# Substitutions in a nanobody designed against a DUF3253 protein

The target was a DUF3253 domain-containing protein from Alphaproteobacteria.

Target sequence: MSDPLDALEAAILRLVTERGPGGTISPTDAARAVGGDHPDGWGPLMQPARKIAVRLMKEGRLVITRKGKPVDPDDFRGVYRLSLPSGE

Starting nanobody, numbered sequentially along the chain: EVQLLESGGGLVQPGGSLRLSCAASGRLSGLIGMAWFRQAPGKERELVSEIARSGYTVYADSVKGRFTISRDNSKNTLYLQMNSLKPEDTAVYYCNALIPRGRRTIQYWGQGTLVTVSS

Structure prediction before any mutation:
Amino acid sequence: MSDPLDALEAAILRLVTERGPGGTISPTDAARAVGGDHPDGWGPLMQPARKIAVRLMKEGRLVITRKGKPVDPDDFRGVYRLSLPSGE
Amino acid sequence: EVQLLESGGGLVQPGGSLRLSCAASGRLSGLIGMAWFRQAPGKERELVSEIARSGYTVYADSVKGRFTISRDNSKNTLYLQMNSLKPEDTAVYYCNALIPRGRRTIQYWGQGTLVTVSS
Repeated sequence: MSDPLDALEAAILRLVTERGPGGTISPTDAARAVGGDHPDGWGPLMQPARKIAVRLMKEGRLVITRKGKPVDPDDFRGVYRLSLPSGE
Repeated sequence: EVQLLESGGGLVQPGGSLRLSCAASGRLSGLIGMAWFRQAPGKERELVSEIARSGYTVYADSVKGRFTISRDNSKNTLYLQMNSLKPEDTAVYYCNALIPRGRRTIQYWGQGTLVTVSS
């Protein structure tokens, strides 16, 4: 049985990579890529996308930002963006 | 390294069908997804379809119901069955593989295969 969660992880990583250094995406961009443009499709993917983003940040593979600043991945709330880690 | 070699493009009439293939070779361990992209003249490259490692598939709205992505893991080959082709599908089609390498995730691209849909 197919698992949309690894498609969601792939979407996050693909989209941030396409935006390149200095670019950001919303988690909604990734959720729509997998679940479609209707909110009933992408809405349920938002909390999984948050969990995947937190894991990837802890692994050093992604940065979660709010208002341009990296968050504490264990303690943040509100609208966030995703980007590539800076530098090396 | 990773090599992706597309084949199967060509000239076809509207309503026709084509099957694209992408042979993948090299260091493929850890691959998390493969995809088809296309780029029409004067347009940005766009995702057509992706298949994740689990087999979950994603399609652009413009191709849903007409295109089918699939993968043969024993041959490391990605396919795109394109049915009911329209002139708007005319583009260079690119194979893409998404592979984590340490902290980075790398996209590998093929050279592309041209699909022309014309009456």

All structures and binding effects here were predicted, not measured, and may be mistaken.

## Tyr56Arg/Pro100Asn/Thr105Trp

This mutant was far inferior to the starting design by the score. The binder's Tyr56, in CDR2, had packed against target Asp3, Pro4, Ala7 and Val34. In CDR3, Thr105 had rested on target Leu13, and Pro100 had grazed target Arg61. The mutant had no reliable binding pose, and no single substitution could be blamed. The start remained the working design.

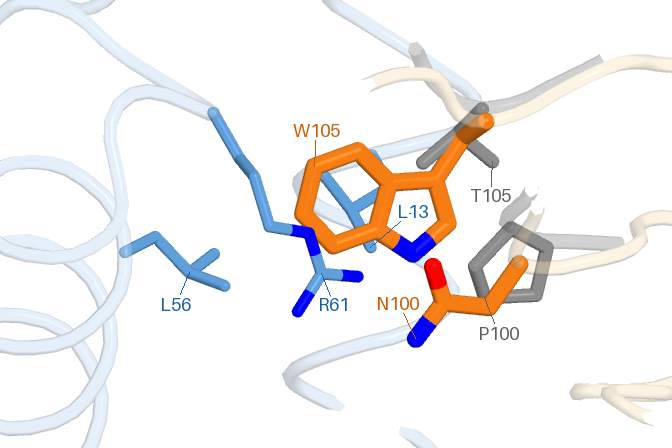
Thr105Trp and Pro100Asn overlaid on the earlier pose, with old side chains in gray, new ones in orange, and target Leu13, Leu56 and Arg61 in blue. In every panel, a dashed line is a polar contact in that particular model; the text counts only contacts that most of the models share.

## Tyr56Val

Tyr56Val was predicted to bind much more weakly and was discarded. Valine touched target Ser2, Asp3 and Ala7 but missed Pro4 and Val34, and the binder's Thr105 lost target Leu13. Extra packing of binder Glu50 on target Arg14 did not compensate. A short, branched side chain probably could not span the surface the ring had covered.

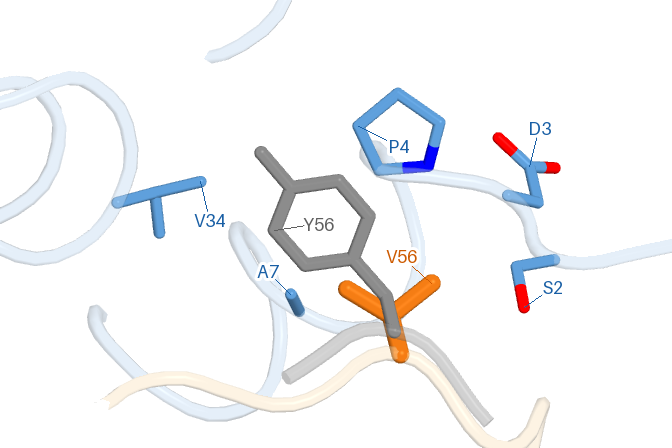
Tyr56Val with target Ser2, Asp3, Pro4, Ala7 and Val34.

## Ala35Glu/Gly55Arg/Arg103Tyr

Together these substitutions were predicted to be strongly deleterious, and none was kept. The binder's Ala35 and Gly55 had only brushed target Arg14 and Ser2, respectively, while its Arg103 had hydrogen-bonded to the backbone of target Gly60. The mutant could not be placed with confidence. Crowding at the two small positions or loss of that bond might have been responsible.

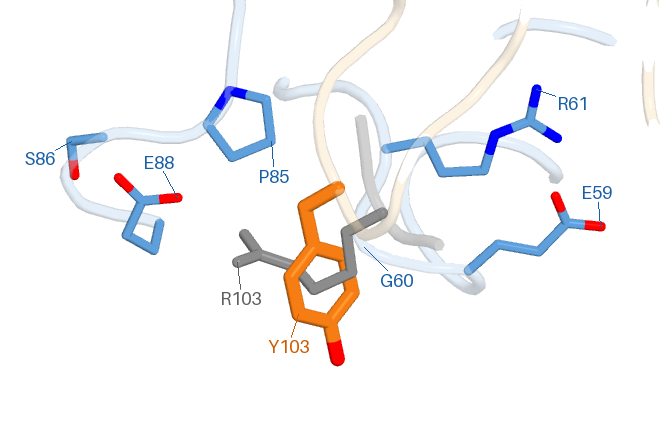
Arg103Tyr with target Glu59, Gly60 and Arg61.

## Ala52Lys

By the score, Ala52Lys was far inferior, and it was dropped. The binder's Ala52, in CDR2, had lain against Asp6 and Ala7 on a target helix. Lysine might in principle pair with the aspartate, but no dependable pose emerged, suggesting too little room for a long, charged chain.

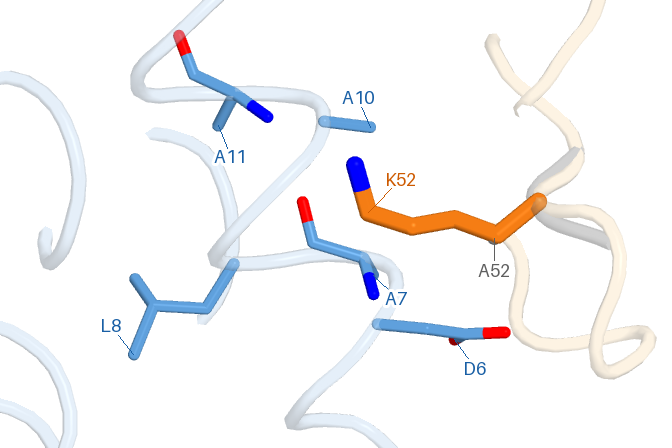
Ala52Lys overlaid on the earlier pose, with target Asp6, Ala7 and Ala10.

## Leu98Ile

The Leu98Ile mutant was predicted to bind more weakly, so leucine stayed. In CDR3, Leu98 had packed on target Ala10 and Arg14. Isoleucine kept Arg14 but exchanged Ala10 for Leu13, and the backbone of binder Gly55 gained a hydrogen bond to target Ser2. Since the two isomers are similarly hydrophobic, the position of the branch probably mattered.

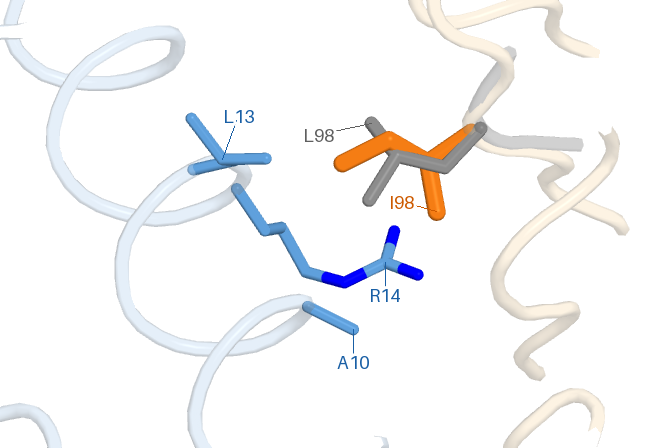
Leu98Ile with target Ala10, Leu13 and Arg14.

## Arg53Tyr/Gly102Lys

This pair was inferior by the score and was set aside. Binder position 53, in CDR2, only skimmed target Asp6 with either side chain. In CDR3, Gly102 had grazed target Arg61, whereas lysine found no lasting partner. These marginal contacts did not explain the result.

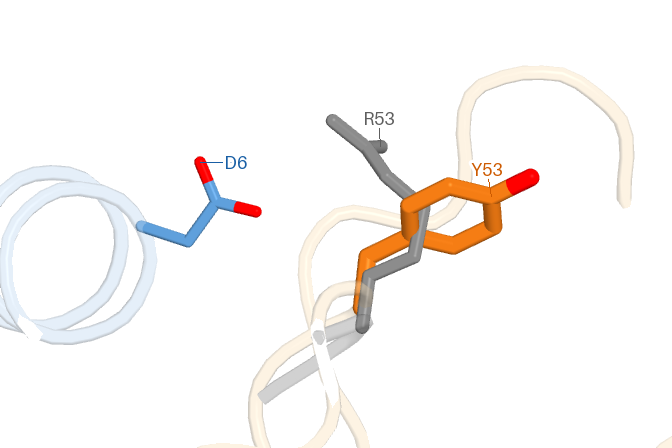
Arg53Tyr with target Asp6.

## Glu50Gln/Gln107His

Much weaker binding was predicted for Glu50Gln/Gln107His, which was rejected. Both original binder residues had engaged target Arg14: Glu50 in CDR2 through a salt bridge, and Gln107 in CDR3 through a hydrogen bond. The mutant lacked a credible pose. Removing the charge opposite the arginine was a plausible cause, although the histidine could also have contributed.

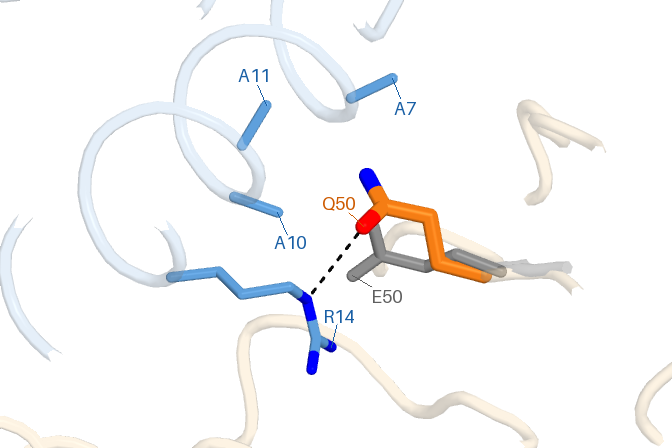
Glu50Gln with target Ala10, Ala11 and Arg14.

## Ser54Thr

Ser54Thr was predicted to be deleterious and was not retained. The binder's Ser54, in CDR2, had packed on target Asp3 and Asp6, hydrogen-bonding to the backbone of Asp3 and, through its own backbone, to Asp6. Threonine kept only the packing on Asp6. Its extra methyl group may have prevented the loop from settling as closely.

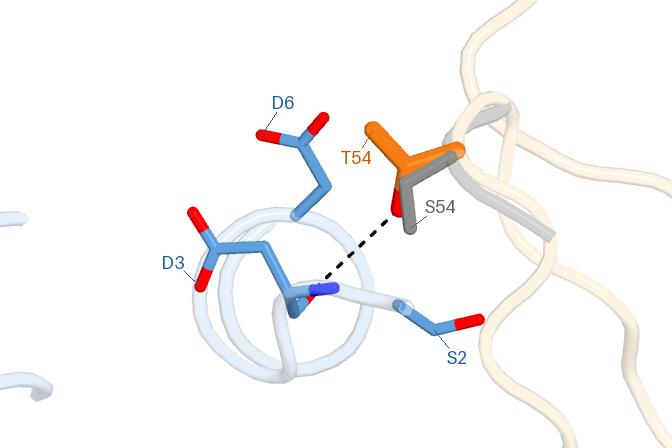
Ser54Thr with target Ser2, Asp3 and Asp6.

## Tyr56Leu

The Tyr56Leu mutant was far inferior by the score, and the working design stayed unchanged. No trustworthy pose replaced the one in which tyrosine covered target Asp3, Pro4, Ala7 and Val34. Leucine is larger than valine but neither flat nor aromatic, so hydrophobicity alone appeared insufficient.

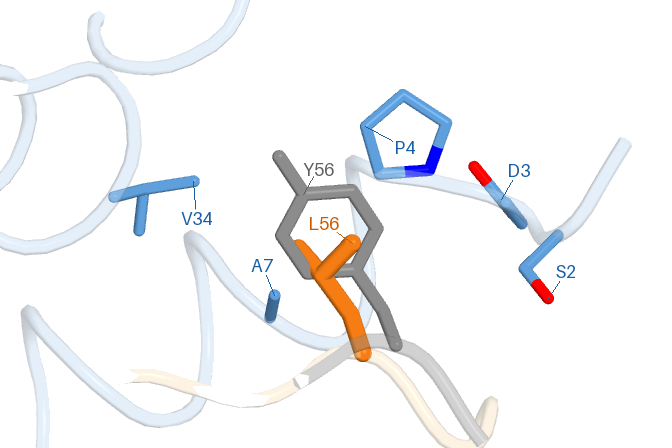
Tyr56Leu with target Asp3, Pro4, Ala7 and Val34.

## Gln107Glu

Gln107Glu was predicted to bind more tightly and became the working design. The binder's hydrogen bond to target Arg14 turned into a salt bridge, joining the one from binder Glu50. Glu107 also packed on target Glu18, and binder Ile32 gained packing on target Leu13. Glutamate has nearly the shape of glutamine, so the benefit probably came from charge, with attraction to Arg14 outweighing repulsion from Glu18.

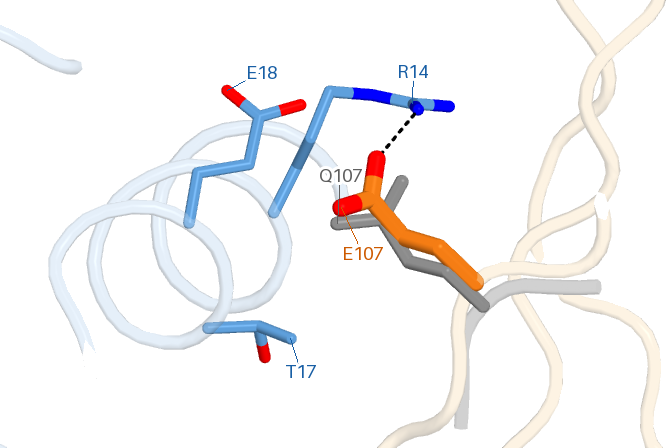
Gln107Glu with target Arg14, Thr17 and Glu18.

## Tyr56Leu on the Glu107 background

In the new working design, Tyr56Leu was again predicted to be strongly deleterious and was discarded. Tyrosine had by now reached target Ser2 as well as Asp3, Pro4, Ala7 and Val34, while the leucine mutant gave no convincing pose. The added salt bridge apparently could not make up for the missing ring.

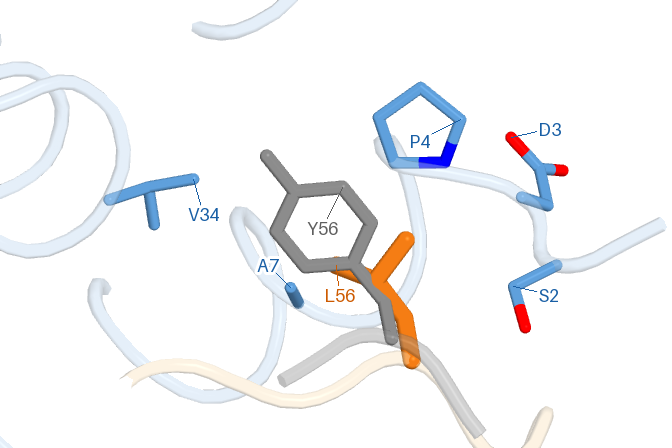
Tyr56Leu with target Ser2, Asp3, Pro4, Ala7 and Val34.

## Ile32Leu

Ile32Leu was superior by the score and was carried forward. In CDR1, Ile32 had packed on target Leu13, whereas leucine made only light contact with target Glu9, Ala10 and Leu13. The contacts did not account for the gain, though moving the branch away from the backbone may have eased the loop's fit.

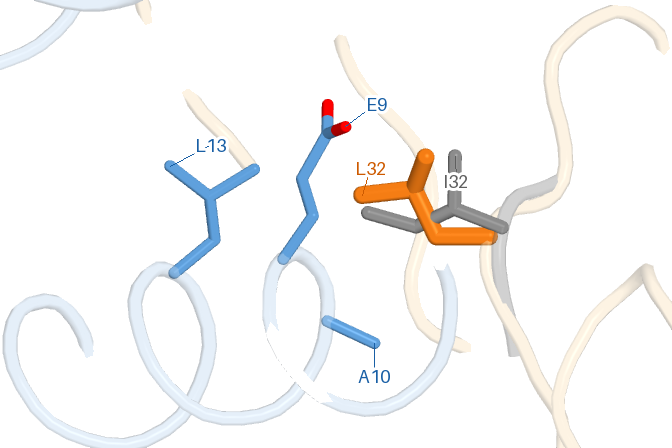
Ile32Leu with target Glu9, Ala10 and Leu13.

## Gly33Asn

Gly33Asn was predicted to bind far more weakly and was abandoned. The binder's Gly33, in CDR1, had just reached target Arg14, and with asparagine the complex could not be modelled confidently. Even a position with little contact can be constrained, and this one may have lacked space for a polar amide.

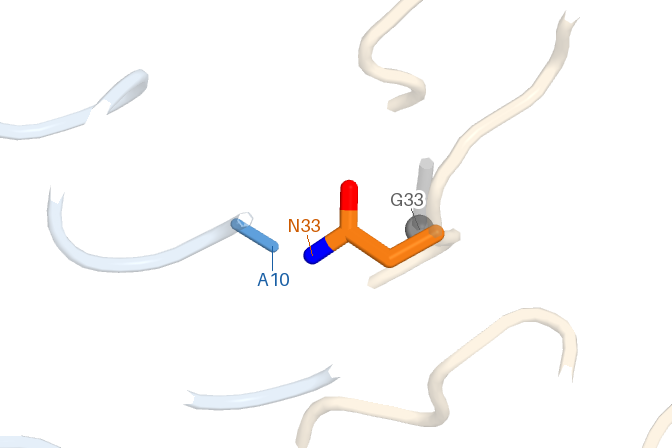
Gly33Asn with target Ala10.

## Val58Ile/Ile99Met/Pro100Arg

This combination was predicted to be beneficial, and all three substitutions entered the working design. In CDR2, Val58 had only brushed target Ala33 and Val34, but the longer isoleucine packed on both. In CDR3, neither residue at position 99 held a steady contact, while Arg100 packed on target Arg61, which proline had merely grazed, despite their like charges. Fuller hydrophobic packing was a reasonable explanation, but no substitution was tested alone.

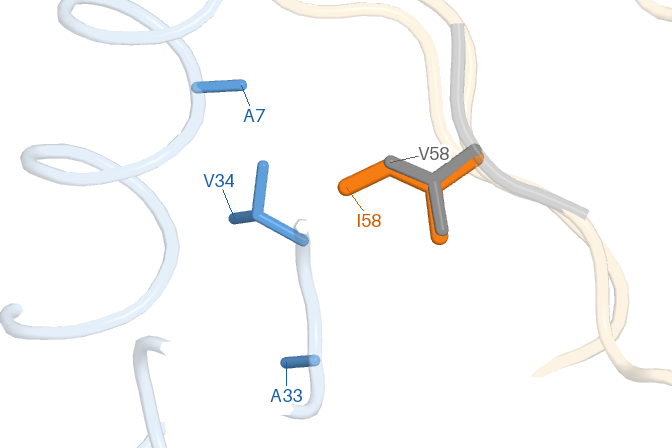
Val58Ile with target Ala7, Ala33 and Val34.

## Tyr56Thr

Weaker binding was predicted for Tyr56Thr, so tyrosine was kept. Threonine hydrogen-bonded to the backbone of target Asp3 and packed on Ala7, but gave up Ser2, Pro4 and Val34. The bond may have made the penalty milder than for valine or leucine, although the backgrounds differed.

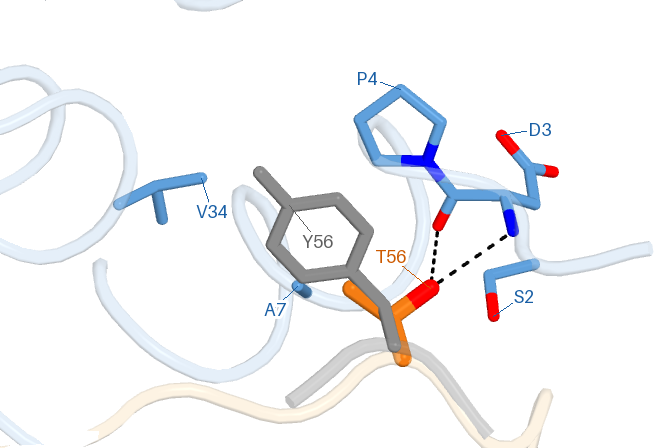
Tyr56Thr with target Ser2, Asp3, Pro4, Ala7 and Val34.

## Gly33Ala/Ser54Gly

By the score this mutant was superior, and it became the working design. The binder's Ala33 lightly touched target Ala10 in addition to Arg14. Gly54 gave up the serine's packing and hydrogen bonds with target Asp3 and Asp6, and only skirted Ser2 and Asp6. Those bonds were therefore dispensable in this combination. The contacts did not explain the gain, nor could either substitution be credited separately.

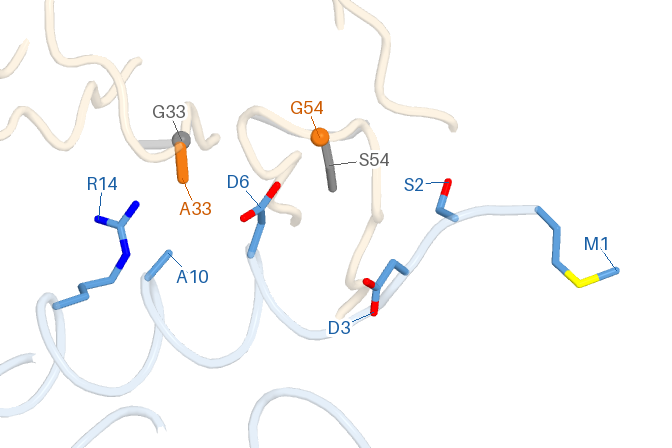
Ser54Gly and Gly33Ala with target Ser2, Asp3, Asp6, Ala10 and Arg14.

## Leu98Asp

Leu98Asp was predicted to be strongly deleterious and was not adopted. Leucine had packed on target Ala10 and Arg14, and the mutant had no well-defined pose. Although an acid near Arg14 had helped at binder position 107, here it probably put a charge where a well-fitting nonpolar group was needed.

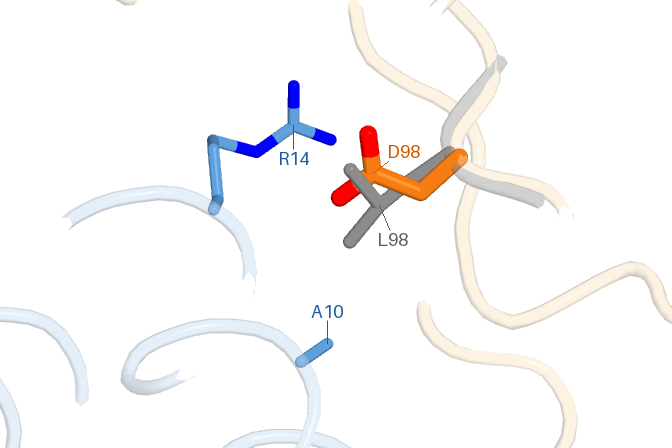
Leu98Asp overlaid on the earlier pose, with target Ala10 and Arg14.

## The final design

The best design carried Ile32Leu/Gly33Ala/Ser54Gly/Val58Ile/Ile99Met/Pro100Arg/Gln107Glu. It was far superior to the start by the score, and its interface was predicted with confidence.

Final sequence: EVQLLESGGGLVQPGGSLRLSCAASGRLSGLLAMAWFRQAPGKERELVSEIARGGYTIYADSVKGRFTISRDNSKNTLYLQMNSLKPEDTAVYYCNALMRRGRRTIEYWGQGTLVTVSS

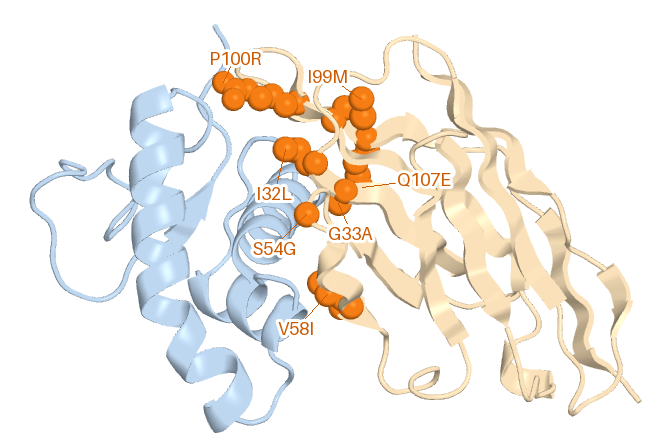
The final complex, with the target in pale blue, the binder in pale orange, and side chains that differ from the start as orange spheres.

## What the predictions favored

The predictions favored a binder that surrounded target Arg14, with salt bridges from Glu50 and Glu107, a hydrogen bond from Asn96, and packing from Leu98 and the framework's Phe37. At position 98, leucine, which also covered target Ala10, was preferred to isoleucine and especially to aspartate.

They also favored a broad aromatic side chain at binder position 56, where tyrosine stretched from the target's N-terminus to Val34 and outperformed every replacement tried. Around these two sites, the final binder placed Ile58 on target Val34, Thr105 on target Leu13 and Arg100 on target Arg61. Its Arg53 had come to form salt bridges with target Asp6 and Glu9. None of these supporting positions was tested alone, whereas leucine at position 32 was favored over isoleucine in a direct comparison.

Small residues suited binder positions 33, 52 and 54, where asparagine, lysine and threonine, respectively, were disfavored. The predictions thus argued against adding bulk at those positions, replacing the ring at 56 with a smaller aliphatic or polar group, or putting an acid in place of the leucine packed against target Arg14.